The target is a DNA ligase from an Actinomycetes bacterium, possibly a single domain of it: MTEDKPAHEGEQLFTGLTFVLTGTLVDMTRADATALIEALGGKVSGSVSKKTSYVVAGAEAGSKLEKARQLGVAILTEDQFKELAKK

The starting binder is a nanobody: QVQLVESGGGLVQAGGSLRLSCAASGSIFSIELMGWYRQAPGKERELVAAIQLRRRSRYYADSVKGRFTISRDNAKNTVYLQMNSLKPEDTAVYYCAAFDWLLFRMYWGQGTQVTVSS

Structure prediction before any mutation:
Amino acid sequence: MTEDKPAHEGEQLFTGLTFVLTGTLVDMTRADATALIEALGGKVSGSVSKKTSYVVAGAEAGSKLEKARQLGVAILTEDQFKELAKK
Amino acid sequence: QVQLVESGGGLVQAGGSLRLSCAASGSIFSIELMGWYRQAPGKERELVAAIQLRRRSRYYADSVKGRFTISRDNAKNTVYLQMNSLKPEDTAVYYCAAFDWLLFRMYWGQGTQVTVSS
């Protein structure tokens, strides 16, 4: 068994980032998207604030999308979120 | 399709140790992230530890840092969670998860119970 101890915790892709999910995603549930974001070091919040890094907007996104526009928070489509997660 | 099979759960006294295993099988070549999540009764599921297989980076929840270690057997597509200094608060069902970058899809195991008695 090979042990991989020297990995750097600070190399997680979403460290320090907070996401809000709204609407319905095509390729995964919001629960699975939350799990993925967390595994990459990010956090998911239930509400949009000025501290929110991204809003990921699926189909039929509602008031959280409008709040993001009002606060100037970056909005990602599902495809844009996928590209961000692949970096 | 990917199947994940967890093992290693059980009953242990506080201060004890357990080692969880998660064996991945099936169409696994595009699995690049695996992790452990846990859910206690009445609580939301929470991330415990994750490992990015290609980048070899690891992430731990603050509540388990220094006590839990995630590792991988490169030859067997198996991920382990070594859990030391266990506390009653660690009592939960532990789920293995794997993420397929090609299909952009999350896979889950059935879960294994860990019970830590005082």

Residues are numbered sequentially along each chain, not by an antibody scheme. All structures and effects here are computed, and none has been confirmed by experiment.

The site centres on a target helix bearing Asp32, Ala35, Leu36 and Ala39. The binder lays Phe99 and Met106, from its CDR3 loop, against this helix, helped by Leu33 in CDR1 and by framework residues such as Tyr37 and Trp108. Also in CDR3, Phe104 sits between the target's Leu36, Met28 and C-terminal helix, while Trp101 meets target Lys86. CDR2 reaches the target's Gln12, Gly41 and Lys87.

Round 1. How does Arg56→Met/Phe104→Pro affect complex formation?

Prediction: It is strongly disfavoured, and no reliable binding arrangement emerges. Arg56, in CDR2, has no stable partner to lose, but Phe104 lies among the target's Met28, Leu36, Phe81, Lys82 and Ala85. Proline removes that ring and constrains the loop, making it the likelier cause.

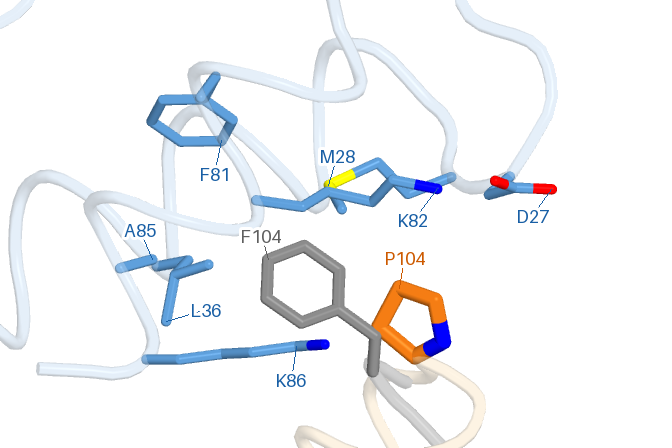
Phe104→Pro near target Met28, Leu36 and Phe81, with the old side chain gray, the new one orange and target residues blue. Each close-up shows one of several predicted models, with close polar atoms joined by dashes; the discussion ignores those that don't recur across predictions.

Round 2. Does Leu33→Pro/Arg58→Leu lose or gain affinity relative to the starting design?

Prediction: It loses affinity. Residue 33 keeps target Leu40 but trades Ala39 for Leu36. In CDR2, Arg58 only grazes target Gln12, whereas leucine meets Ala7 and bonds to His8 through the backbone. Those gains may be outweighed as binder Leu47 leaves target Ala39 and binder Tyr59 leaves Gln12 and Gly41.

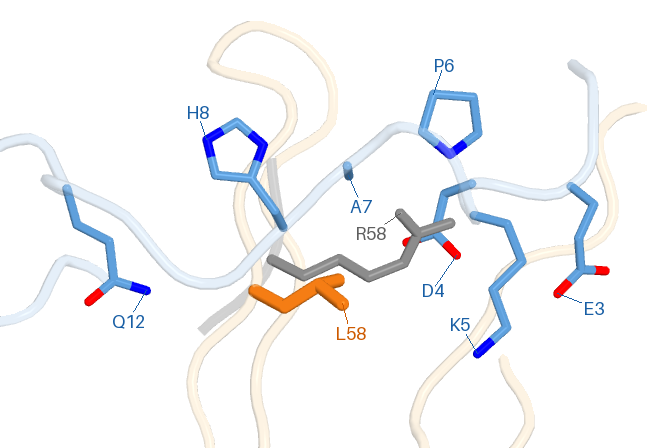
Arg58→Leu beside target Ala7, His8 and Gln12.

Round 3. Does Arg55→Asn/Phe99→Thr give better affinity than the starting design?

Prediction: No, much poorer affinity, with no dependable placement on the target. CDR2's Arg55 originally hydrogen-bonds to the backbone of target Lys87, and Phe99 covers target Met28 and Leu36. Both replacements are smaller, so lost reach or lost nonpolar cover could be responsible.

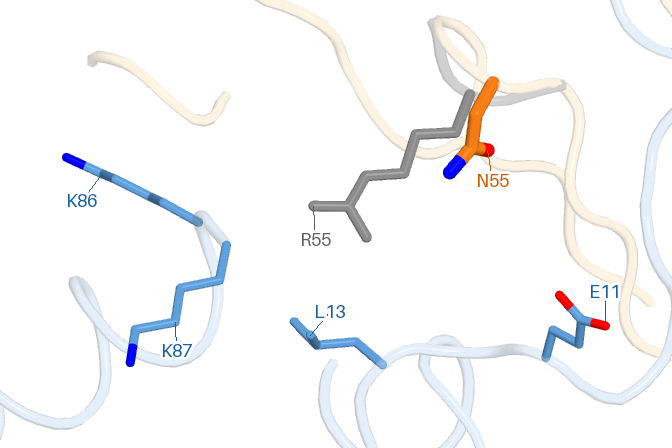
Arg55→Asn near target Lys86 and Lys87.

Round 4. What does Arg58→Thr/Trp101→Phe do to complex formation?

Prediction: It is favoured, and both mutations are carried forward. Thr58 rests against target Pro6 and makes a backbone hydrogen bond to Gln12, while Phe101 keeps tryptophan's contact with target Lys86. Binder Arg45 loses its bond to target Ala31, but binder Arg19 gains a salt bridge to target Glu3. A shorter residue 58 may let the target's N-terminal stretch settle closer, though neither mutation is tested alone.

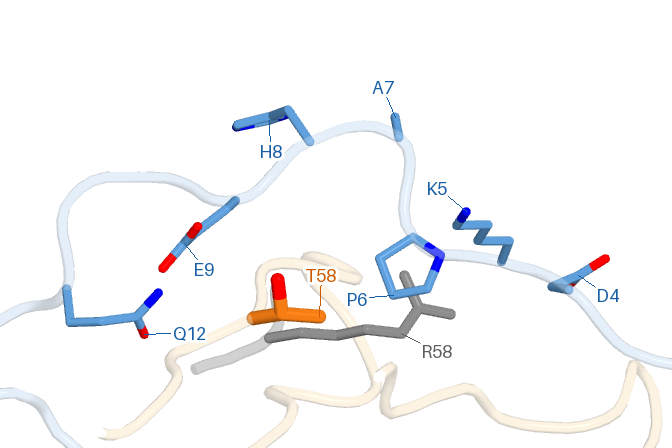
Arg58→Thr beside target Pro6, His8 and Gln12.

Round 5. Is affinity lost or gained with Gln52→Arg/Met106→Phe?

Prediction: It is gained, and this pair joins the previous one in the best design so far. CDR2 residue 52 exchanges a hydrogen bond with target Gln12 for contact with Leu40. Phe106 covers the same target residues as methionine, Asp32, Ala35 and Leu36, perhaps more snugly with its flat ring. Binder Arg56 and Thr58 now form backbone hydrogen bonds with target His8, and binder Arg45 regains its bond.

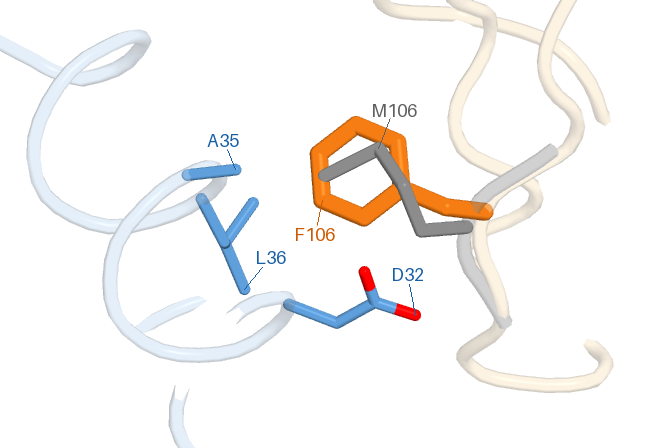
Met106→Phe against target Asp32, Ala35 and Leu36.

Round 6. Does Arg55→Tyr/Phe99→Tyr improve affinity over the best design so far?

Prediction: No, affinity is far poorer. Tyr55 only skims the target's C-terminus, without arginine's bond to Lys87. Tyr99 still meets target Leu36, but its hydroxyl may be awkward in nonpolar surroundings. Binder Thr58 also lets go of target His8, and binder Phe104 of Met28.

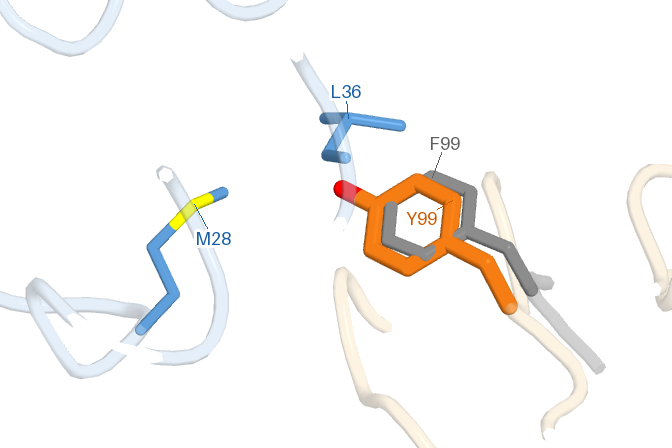
Phe99→Tyr near target Met28 and Leu36.

Round 7. How does complex formation respond to Arg52→Gln/Arg55→Trp?

Prediction: It is disfavoured. Gln52 recovers its original hydrogen bond to target Gln12 in place of the Leu40 contact. Trp55 finds no lasting partner, and the bond to target Lys87 disappears. Either change could carry the cost.

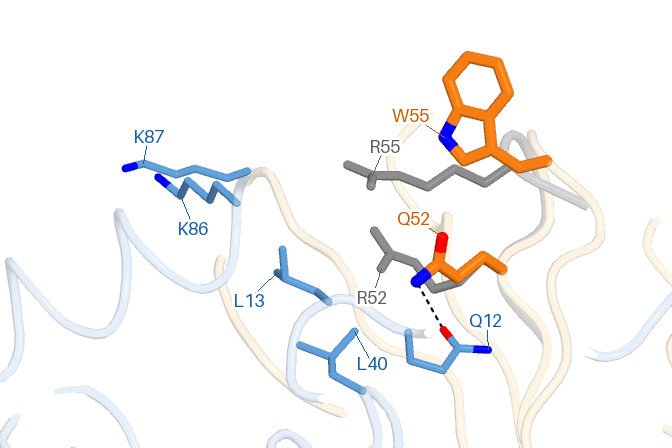
Arg52→Gln/Arg55→Trp near target Gln12, Leu40 and Lys87.

Round 8. Does the Arg56→Ser/Phe101→Ala variant lose or gain affinity?

Prediction: It loses affinity. Ser56 drops arginine's backbone bonding to target His8, and Ala101 scarcely reaches target Lys86. A ring can lie along the nonpolar stem of a lysine, whereas a methyl group offers little surface.

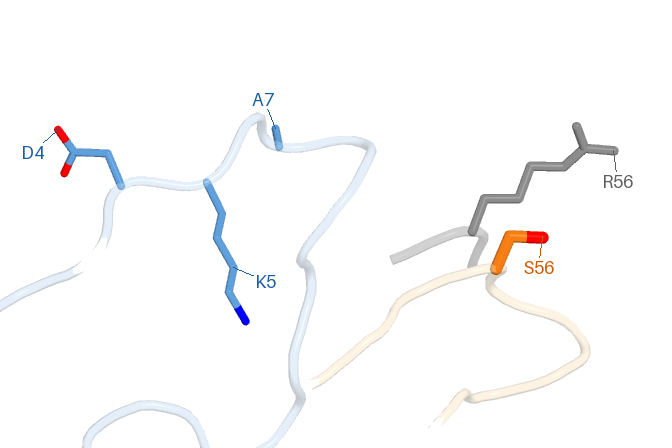
Arg56→Ser near target Asp4, Lys5 and Ala7.

Round 9. Is affinity better with Arg55→Gln/Arg56→Ser?

Prediction: No, about equal, and the pair is not adopted. Gln55 gives up the bond to target Lys87, but Ser56 keeps a backbone bond with His8. Binder Ser57 gains contact with His8, and binder Phe99 with target Met28. Neither arginine appears essential, and the shared serine points tentatively to Phe101→Ala as the trouble in round 8.

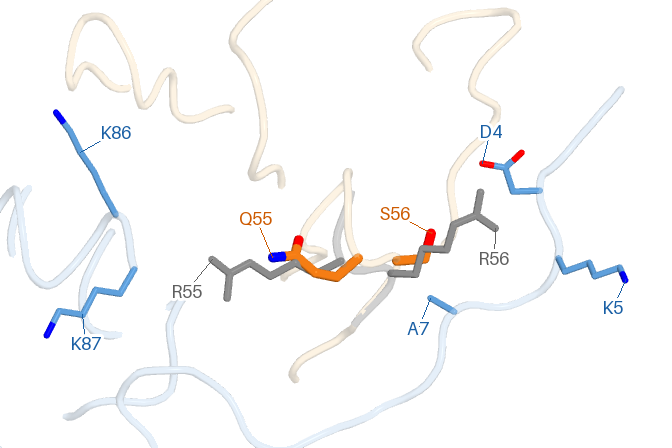
Arg55→Gln/Arg56→Ser near target Asp4, Ala7 and Lys87.

Round 10. What is the effect of Phe101→Ile/Phe104→Ser on complex formation?

Prediction: It is disfavoured. Ile101 still touches target Lys86. Ser104, however, retains only target Lys82, abandoning Met28, Leu36, Phe81, Ala85 and Lys86. Vacating this largely hydrophobic pocket probably costs more than binder Arg52 recovers through a new bond to target Lys87.

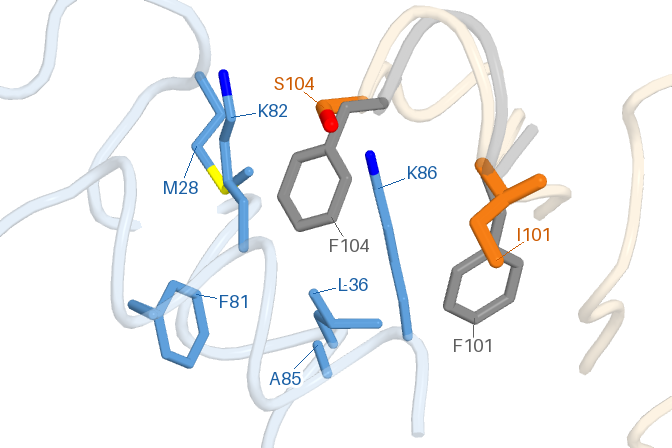
Phe101→Ile/Phe104→Ser near target Leu36, Phe81, Lys82 and Lys86.

Round 11. Which way does affinity move with Arg55→Asn/Phe104→Tyr?

Prediction: It falls. Asn55 loses the bond to target Lys87 and finds no replacement. Tyr104 hydrogen-bonds to the backbone of target Lys82 but leaves Leu36, Phe81 and Ala85. The hydroxyl may draw the ring away from the pocket's nonpolar side.

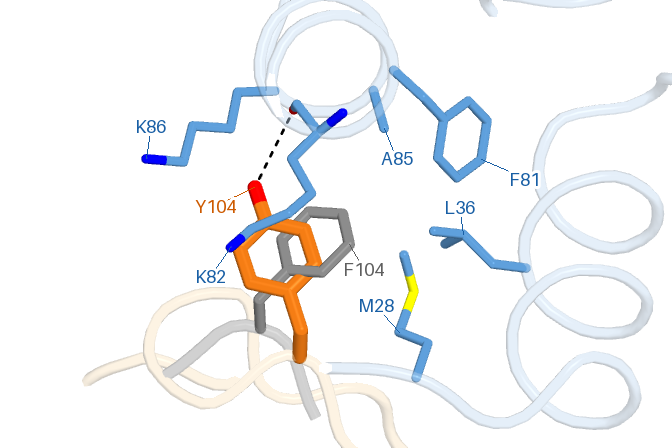
Phe104→Tyr among target Leu36, Phe81, Lys82 and Ala85.

Round 12. Does Arg56→His/Phe106→Glu give the binder better affinity?

Prediction: No, much poorer affinity. Glu106 replaces the ring's cover of the target helix with a negative charge close to Asp32, where repulsion is likely. His56 only brushes target Ala7 and His8, and the backbone-to-backbone bonds from binder residues 56 and 58 to His8 are lost.

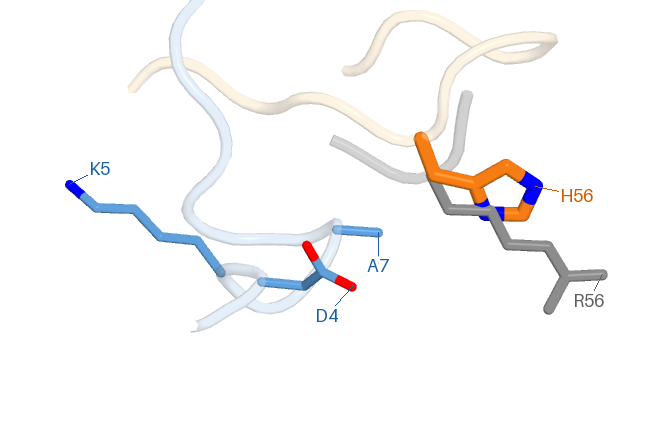
Arg56→His near target Asp4, Lys5 and Ala7.

Round 13. How does Ala50→Met/Phe106→Arg affect complex formation?

Prediction: It is strongly disfavoured. Arg106 forms a salt bridge with target Asp32 but no longer covers Leu36. Met50, in CDR2, meets target Ala39 as alanine does, yet the binder shifts: its Leu33 leaves Ala39 and its Tyr37 leaves target Ala35. The longer methionine may be wedging the surfaces apart.

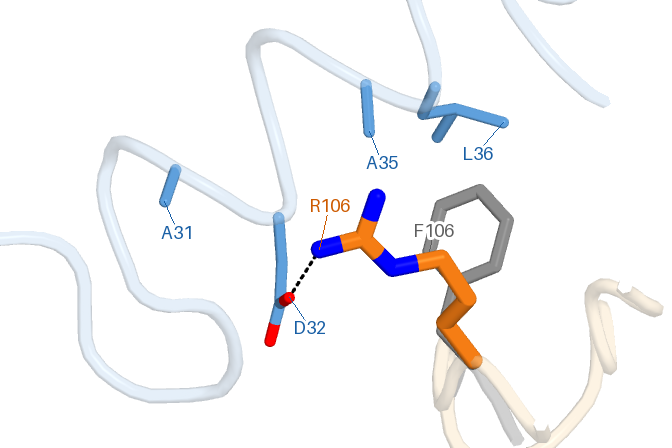
Phe106→Arg beside target Asp32, Ala35 and Leu36.

Round 14. Does Arg56→Asn/Thr58→Asn lose or gain affinity?

Prediction: Neither, so the best design so far stands. Asn56 gives up its bonding to target His8. Asn58 keeps threonine's backbone bonds with target His8 and Gln12, and adds a hydrogen bond to Ala7 and contact with Glu9. One small polar residue seems able to stand in for another here.

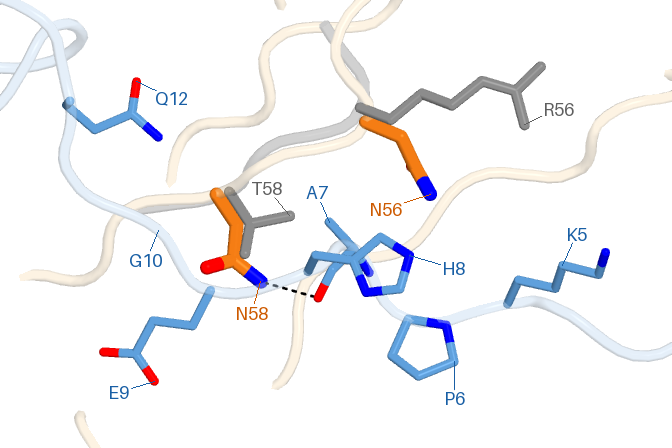
Arg56→Asn/Thr58→Asn along target Ala7, His8, Glu9 and Gln12.

Round 15. Does Tyr59→Pro/Phe99→Gln raise affinity?

Prediction: No, it drops sharply, and the binder cannot be placed with confidence. CDR2's Tyr59 normally lies against target Gln12 and Gly41, and Phe99 against Leu36. Proline could distort the binder's strand, while glutamine brings a polar group to a hydrophobic patch.

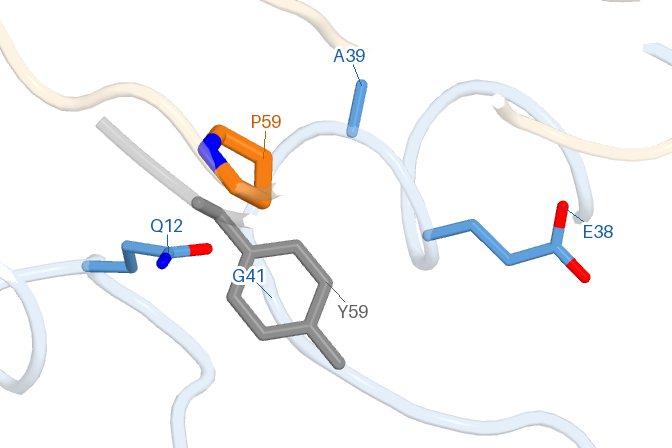
Tyr59→Pro near target Gln12, Ala39 and Gly41.

Round 16. What happens to complex formation with Arg55→Gly/Phe99→Leu?

Prediction: It is strongly disfavoured. Leu99 preserves the contact with target Leu36, while Gly55 loses the bond to Lys87. Binder residues 56 and 58 also lose their backbone-to-backbone bonds with target His8. Glycine may loosen CDR2, or leucine may fill less space than the ring, but the contacts do not settle which.

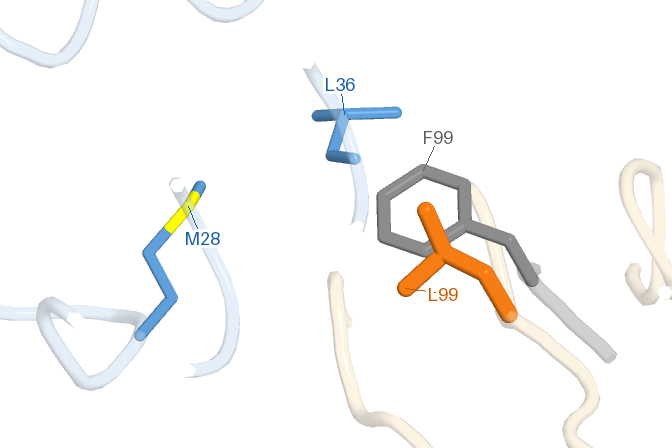
Phe99→Leu near target Met28 and Leu36.

Round 17. Is affinity lost or gained with Tyr59→Leu/Phe106→Leu?

Prediction: Neither, and the pair is set aside. Leu59 keeps target Gln12 and swaps Gly41 for Ala39. Leu106 retains only target Asp32, but binder Phe101 now reaches Leu36 and binder Leu33 reaches Leu40. Nonpolar replacements seem tolerable at both positions, perhaps because neighbours compensate.

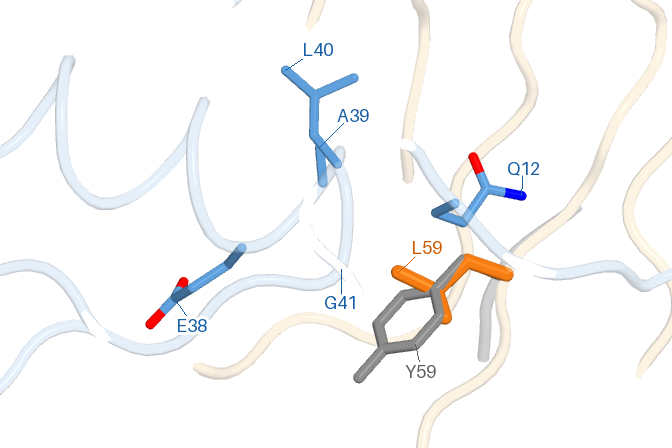
Tyr59→Leu near target Gln12, Ala39 and Gly41.

Round 18. Does Leu33→Gly/Phe99→Tyr bring better affinity?

Prediction: No, far poorer affinity. Gly33 has no side chain to meet target Ala39, and Tyr99 moves from Leu36 to Ala39, possibly into the vacated space. Binder Phe101 loses target Lys86 and binder Phe104 loses Ala85, suggesting a wider disturbance of CDR3.

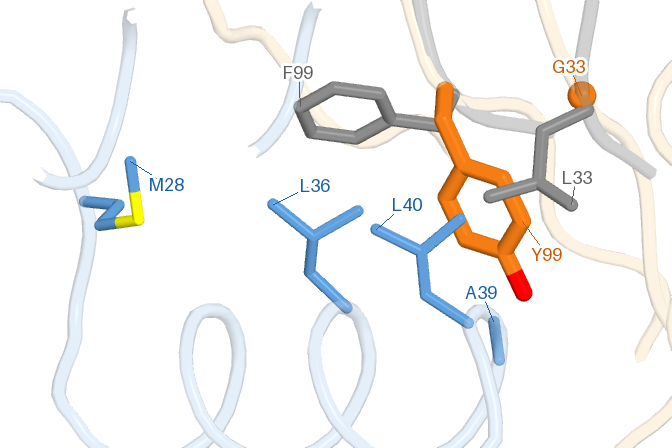
Leu33→Gly/Phe99→Tyr near target Leu36, Ala39 and Leu40.

Round 19. How does Tyr59→Met/Phe106→Arg affect complex formation?

Prediction: It is disfavoured. Met59 keeps tyrosine's contacts with target Gln12 and Gly41. Arg106 again forms a salt bridge with target Asp32, but leaves Ala35 and Leu36, and CDR2 loses backbone bonds to target His8. The charge pair apparently fails to repay these losses.

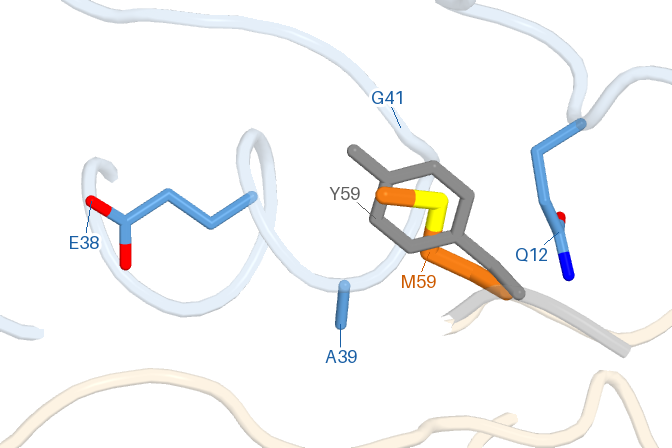
Tyr59→Met near target Gln12, Ala39 and Gly41.

The best design overall comes from round 5 and carries Gln52→Arg/Arg58→Thr/Trp101→Phe/Met106→Phe: QVQLVESGGGLVQAGGSLRLSCAASGSIFSIELMGWYRQAPGKERELVAAIRLRRRSTYYADSVKGRFTISRDNAKNTVYLQMNSLKPEDTAVYYCAAFDFLLFRFYWGQGTQVTVSS

It is predicted to bind far better than the starting design, with moderate confidence in the modelled interface.

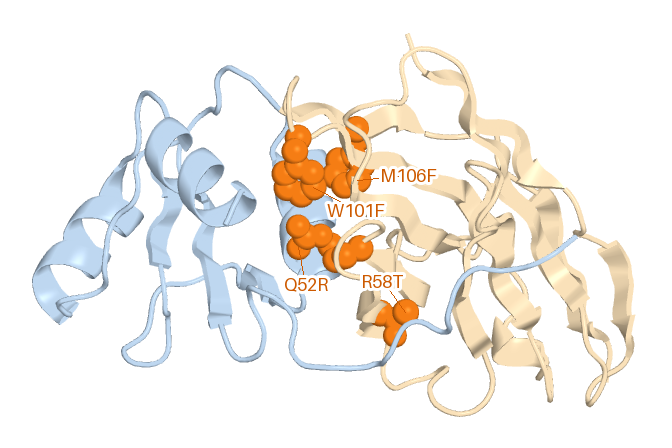
The final complex, with the target pale blue, the binder pale orange and side chains that differ from the start as orange spheres.

What does this target want from a binder? Because mutations come in pairs, each preference is an inference, but the predictions chiefly favour nonpolar cover from CDR3. Binder position 104 suits phenylalanine, in the pocket lined by target Met28, Leu36 and Phe81. Position 99 also suits phenylalanine, against target Leu36: every pair that replaces it fares much worse, even with leucine or tyrosine. Position 106 favours a hydrophobic side chain despite the nearby target Asp32, and position 101 a ring against target Lys86.

Around that core, the predictions favour keeping the binder's Leu33 and small Ala50 against target Ala39, with framework Tyr37, Arg45 and Trp108 hydrogen-bonding along the same helix. In CDR2, they favour a small polar residue at 58, where the backbone pairs with target His8, and tyrosine or a sizeable nonpolar residue at 59. Arginine serves at 52, 55 and 56, though the last two can accept some polar substitutes.

The predictions argue against either charge at binder position 106, added hydroxyls on the rings at 99 and 104, extra bulk at 50, and proline or glycine in place of contacting residues. Here, a new hydrogen bond or salt bridge is not expected to make up for lost hydrophobic packing.